Designing a minibinder against a tail terminator

The target is a tail terminator protein, or possibly one domain of it, with this sequence: MRPAVQPADAAQLVKDWLKPVVATRFPSVAVRLEHDDNWALGSDPELVVFDDSGPLDQWPVNTRPTIRVTSWTTGRDLQYIHHALGLMLCNRIPGIASVLPGTAVLETRDSKTGADLASFTVRTRVRTIAL

The site combines strand residues, including F50, D51 and W72, with loops carrying acidic E34 and D37, nonpolar L56 and W59, and basic K112.

Our starting binder is a helical protein of 75 residues: SMKAILKGLYDDIIALVKKQKQKPSKEEKAIINKLLDAVKNGDLQAIEKYIAELRQYNLILAQKIMRRAKKRLAQ

Here is the predicted structure of the unmutated complex.
């Protein structure tokens, strides 16, 4: 007989933790699970926390999700993404057993908005939760 | 049930496309239609493939769809 379990939602755990800790230094920065459709050039900076794990056919039992954090800024401004990375690598996140580096911070530009994007990944380990 | 999960995802994708400020390009529309067919058929590998293809044309929509897929499959 198998108990019903699923991995904790790592993106949600990261977002819920990251939002208040980022706000200590950057009170105007938004931290979200998905990009705000109303974001435009001139908007406050945004950090988006996304579960960049695959493949879908192993979901939901993935206990080692890859989490991507992306900053959206008007013009090139890396202070928010570097702050988020430092916070995540140097602190414990409730519900997440470990956080290991993934990619370096990589930059791109969003052609639809003109925003400057910067992102990194981390590899996490999460506990399963009973359903 | 898996049918209910997939129906929910299908409806989520339709709603996300309708909320967009910009109309999808011909290429986006073709990929979205293939994605909807894959959802209808319950083909998880195809769903992932077409989300990945969609990212090339519309990163934000693709990420929102993937989040909905993972959320629905976790139920």
């Amino acid at each position: 007989m198998r108990p019903a379990v699923q991995p904790a939602d790592a993106a949600q755990l990261v977002k819920d933790w990251l939002k208040p800790v980022v706000a200590t230094r950057f009170p105007s920065v938004a931290v979200r699970l998905e990009h705000d459709d109303n974001w435009a050039l001139g908007s406050d900076p945004e950090l988006v926390v996304f579960d960049d794990s695959g493949p879908l056919d192993q979901w939901p039992v993935n206990t080692r999700p890859t989490i991507r954090v992306t900053s959206w800024t008007t013009g090139r401004d890396l202070q928010y993404i570097h702050h988020a990375l430092g916070l995540m690598l140097c602190n414990r996140i409730p519900g997440i057993a470990s956080v290991l580096p993934g990619t370096a911070v990589l930059e791109t530009r969003d052609s639809k908005t003109g925003a400057d994007l910067a992102s990194f990944t981390v590899r996490t380990r999460v506990r399963t939760i009973a359903l | 049930s898996m049918k209910a999960i997939l129906k929910g995802l299908y409806d989520d994708i339709i709603a996300l496309v309708k909320k967009q400020k910009q109309k999808p390009s011909k290429e986006e529309k073709a990929i979205i239609n293939k994605l909807l067919d894959a959802v209808k058929n319950g083909d998880l590998q195809a769903i992932e493939k077409y989300i990945a293809e969609l990212r090339q044309y519309n990163l934000i929509l693709a990420q929102k769809i993937m989040r909905r897929a993972k959320k629905r499959l976790a139920q």

It meets the target mainly through helices 3 and 4. Each candidate is made from, and compared with, the best design so far, called the parent. However plausible they look, all structures and binding effects here are computed, not measured.

Problem: What does K64I+M66Y+L73K do in binder helix 4?

Solution: Predicted affinity decreases sharply, and no reliable binding position emerges. The parent's K64 forms a salt bridge with target D37, while its M66 rests against target F50 and L56. Lost charge pairing or a bulkier ring could be responsible.

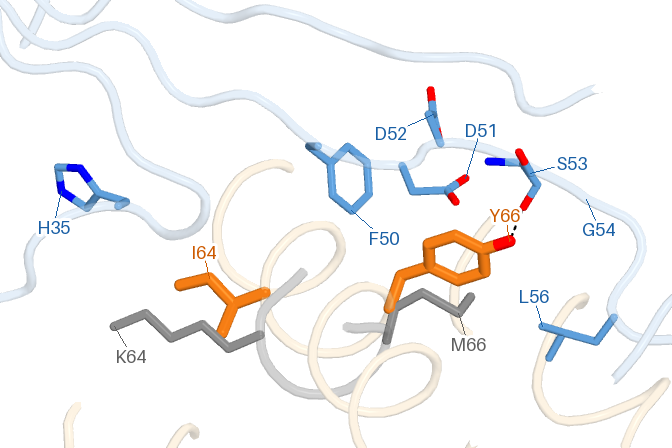
Binder M66Y and K64I are shown near target H35, F50 and L56, with old side chains gray, new ones orange and target residues blue. The close-ups each come from a single predicted structure, whose polar contacts are dashed; only those that persist from model to model count as bonds in the text.

Problem: How does the binder respond to Q45A+I60W?

Solution: There is a large decrease in predicted affinity, and placement becomes uncertain. Binder Q45 only grazes the target, but I60 in helix 4 sits against target H35 and W72, where tryptophan may be too big.

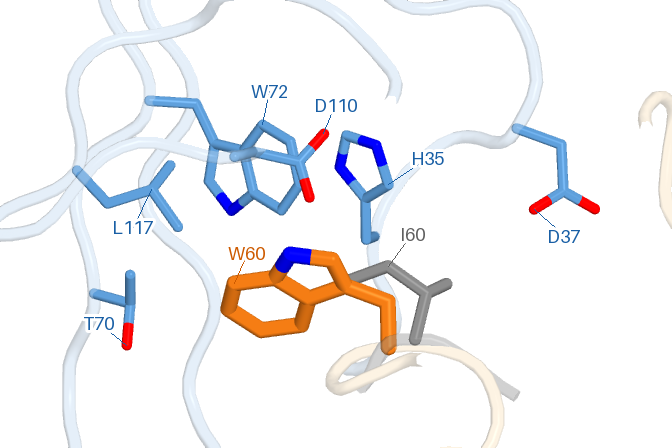
Binder I60W appears beside target H35, W72 and L117.

Problem: What follows from K21R+R55L+K70Q?

Solution: Predicted affinity decreases greatly, leaving no dependable complex. The parent's R55 and K70 pair with target D52 and D51, respectively. Neutral replacements cannot make these salt bridges, which probably contributes.

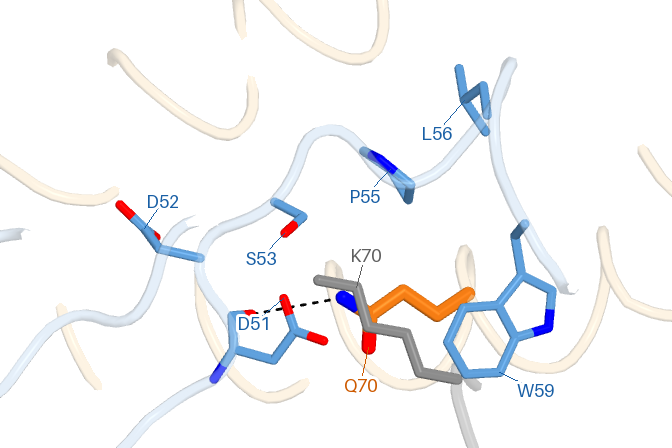
Binder K70Q is drawn with target D51, S53 and W59.

Problem: Where does E28D+R68E take us?

Solution: To a steep decrease in predicted affinity, with no trustworthy arrangement. Binder E28 in helix 2 normally pairs with target K112, and binder R68 in helix 4 with target E34. Shortening the first and reversing the charge of the second could disrupt both pairs.

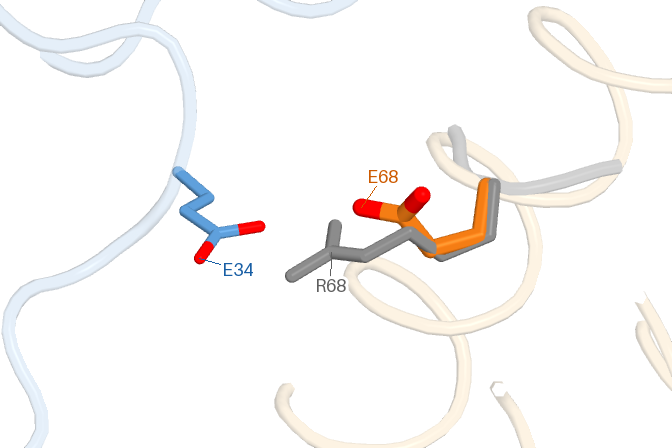
Binder R68E, overlaid on the parent's pose, is shown with target E34.

Problem: What should we expect of E28H+A69G+K70L?

Solution: Predicted affinity decreases markedly, and the binder has no clear placement. Leucine cannot reproduce binder K70's salt bridge to target D51 or its hydrogen bonds to the target backbone at D51 and S53. Losing the binder's acid at 28 may also hurt, and glycine may loosen helix 4.

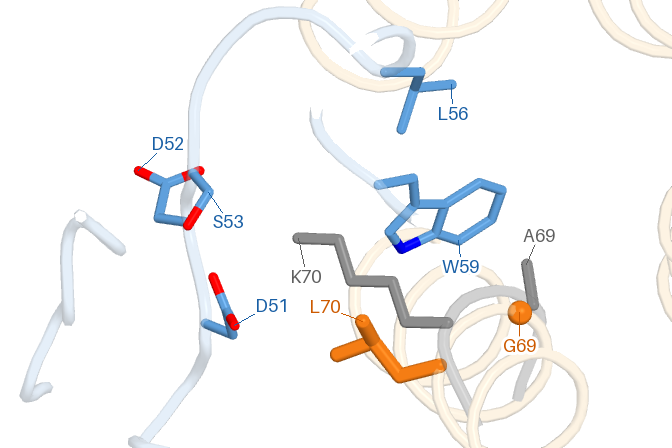
Binder K70L and A69G appear near target D51, L56 and W59.

Problem: How does Y57W+Q63E compare?

Solution: Predicted affinity increases, and this candidate becomes the parent. Binder residue 57 in helix 3 still only brushes target K112, and residue 63 in helix 4 still lies against target F50. Binder R55 even loses its salt bridge to target D52, so the contacts do not explain the gain.

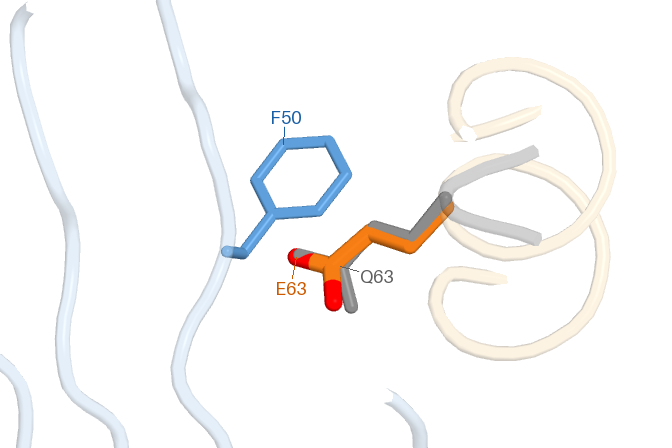
Binder Q63E is shown beside target F50.

Problem: What happens with L44A+R67N?

Solution: Predicted affinity decreases. In helix 3, binder A44 loses leucine's contact with target D57. In helix 4, binder N67 trades a salt bridge to target E34 for a hydrogen bond and touches target F50 instead of L33. Either change could account for the loss.

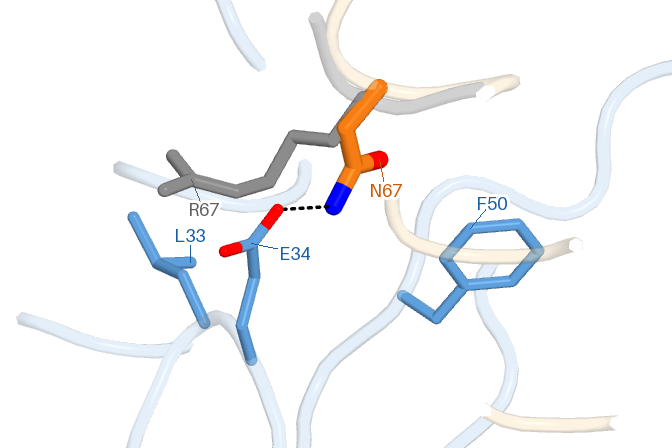
Binder R67N is drawn with target L33, E34 and F50.

Problem: And K19N+L44A+R68Y?

Solution: Predicted affinity decreases substantially, and the binder shifts on the target. Its A44 meets target L56 rather than D57, and its N19 and Y68 make no lasting contact. Losing binder R68's salt bridge to target E34 plausibly contributes.

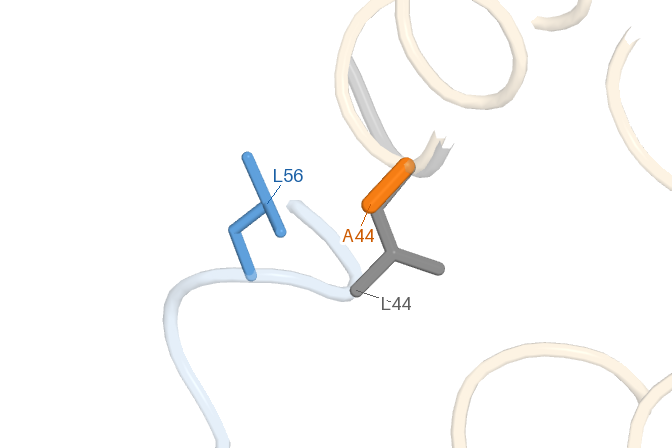
Binder L44A appears near target L56, with the parent overlaid on the new pose.

Problem: What comes of E28Q+I60H?

Solution: A large decrease in predicted affinity follows, without a convincing complex. Glutamine lacks the charge that pairs binder E28 with target K112, and a polar ring may fit poorly against target H35 and W72.

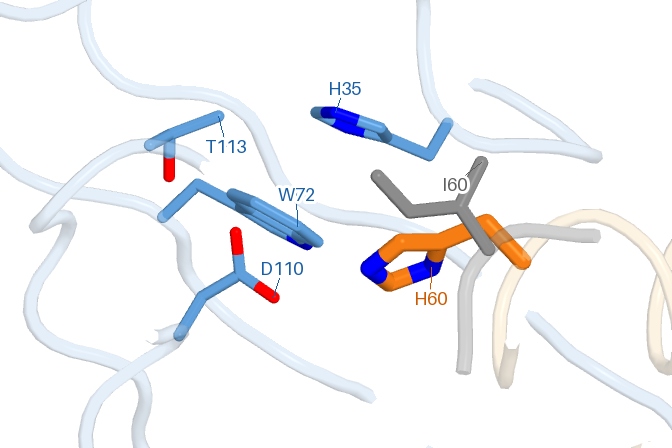
Binder I60H is shown with target H35, W72 and T113.

Problem: How does E48A+W57Y+A74V fare?

Solution: Its predicted affinity decreases. Binder A48 in helix 3 still touches target P55 but loses glutamate's packing and backbone hydrogen bond at target L56. Binder V74 loses alanine's contact with target P60. These accompanying changes obscure the effect of restoring the binder's Y57.

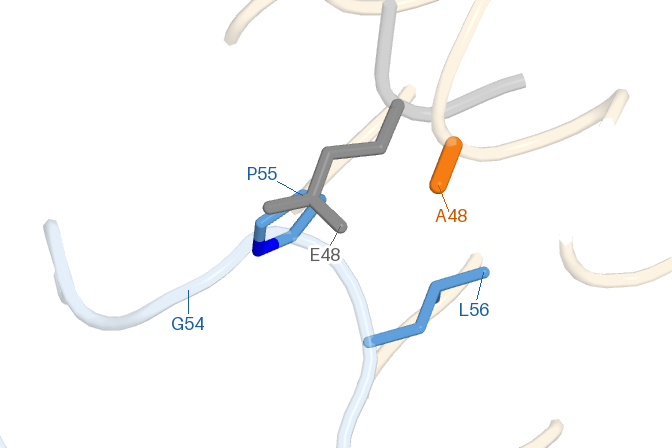
Binder E48A appears beside target G54, P55 and L56.

Problem: What does K21Y+Q22N do in a binder loop?

Solution: Predicted affinity decreases sharply, and the docking is unresolved. The parent's Q22 hydrogen-bonds to the backbone of target K112, which shorter asparagine may not reach. Tyrosine also removes a positive charge near target D37.

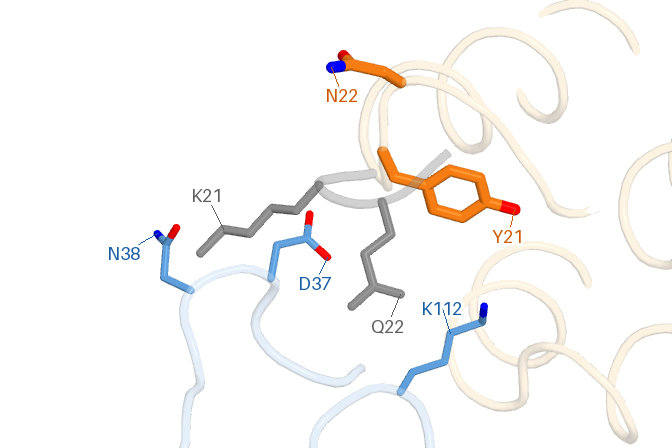
Binder K21Y and Q22N, overlaid on the parent's pose, are drawn with target D37, N38 and K112.

Problem: What is the effect of E28R+L44N+K64R?

Solution: Predicted affinity decreases heavily, with no credible binding position. Arginine at binder position 28 may repel target K112, the former salt-bridge partner. Binder R64 keeps its charge but might not reproduce lysine's fit among target E34, H35 and D37.

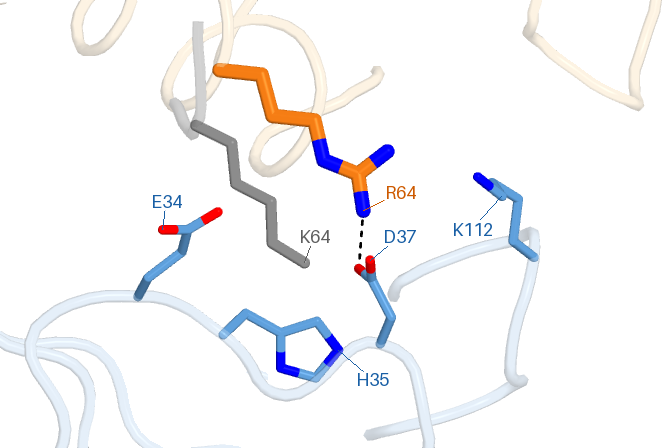
Binder K64R is shown near target E34, H35 and D37.

Problem: What about I47P+N58Q?

Solution: The decrease in predicted affinity is large, and the complex is uncertain. Binder I47 ordinarily contacts target L56, and binder loop residue N58 contacts target K112. Proline may distort helix 3, though its effect is not isolated.

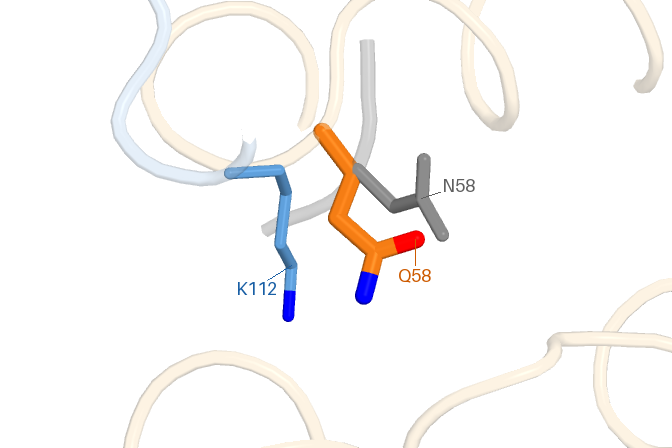
Binder N58Q appears beside target K112.

Problem: Which way does E48Q+N58D+K70R move the prediction?

Solution: Predicted affinity decreases. Binder D58 gains a salt bridge to target K112, but binder E28 loses its own. Binder Q48 gives up the hydrogen bond to target L56, and binder R70 loses those to target S53 and W59, plus the salt bridge to D51. Geometry seems to matter alongside charge.

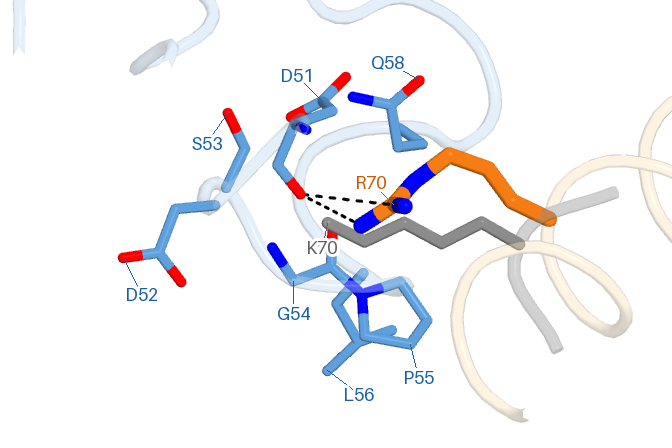
Binder K70R is drawn with target D51, S53 and L56.

Problem: What results from E48P+L73R?

Solution: The result is a decrease in predicted affinity. Binder R73 keeps contact with target L56, reaches W59 and hydrogen-bonds to the backbone of D57. However, binder P48 loses its hold on target L56 and may strain helix 3, perhaps outweighing those additions.

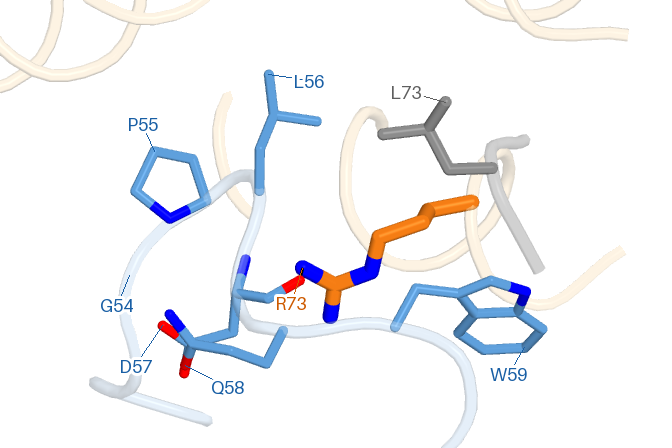
Binder L73R is shown near target L56, D57 and W59.

Problem: How does E28D+L44H+M66W turn out?

Solution: Predicted affinity decreases. Binder W66 retains packing against target F50 and L56 and adds a hydrogen bond to the backbone of D51. Yet binder D28 loses target K112 and binder H44 loses target D57, which may cost more.

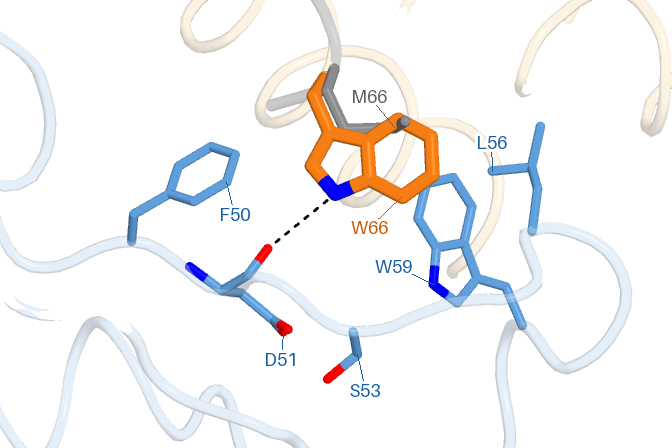
Binder M66W appears with target F50, D51 and L56.

Problem: What do we get from Q22I+P24L+I60A?

Solution: Predicted affinity increases greatly, making this candidate the parent. In the binder loop, I22 exchanges a hydrogen bond for packing against target K112, which L24 now grazes. Binder K23 gains a backbone hydrogen bond to that lysine, and binder K21 engages target D37 and N38. Binder A60 still contacts target H35 and W72. A smaller side chain there may let the loop settle closer, but no substitution can be credited alone.

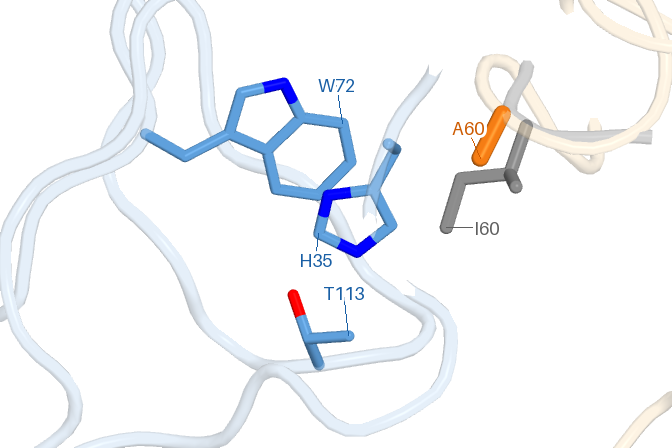
Binder I60A is drawn with target H35, W72 and T113.

The best design overall carries Q22I+P24L+Y57W+I60A+Q63E, with a confidently modelled interface and much higher predicted affinity than the start: SMKAILKGLYDDIIALVKKQKIKLSKEEKAIINKLLDAVKNGDLQAIEKYIAELRQWNLALAEKIMRRAKKRLAQ

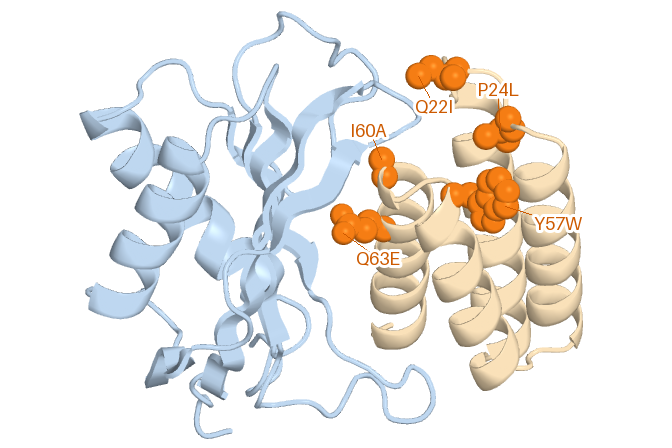
The final complex shows the target in pale blue and the binder in pale orange, with side chains that differ from the start as orange spheres.

So what does this target want? Because every candidate combines substitutions, preferences at single positions remain inferences. The predictions favor positive side chains along binder helix 4, with K64 facing target D37, R67 and R68 facing target E34, and K70 facing target D51. They also favor glutamate at binder position 28, long enough to reach target K112, and at 48, where it hydrogen-bonds to the backbone of target L56.

For packing, the predictions favor binder M66 and L73 against the patch formed by target F50, L56 and W59, and binder L44 against target D57. They favor a small alanine at binder position 60 together with nonpolar loop residues at 22 and 24 beside target K112, and binder W57 and E63 as a pair. They disfavor combinations that remove or reverse the charged anchors, put a ring at binder position 60, or place proline in helix 3, even when new contacts appear elsewhere.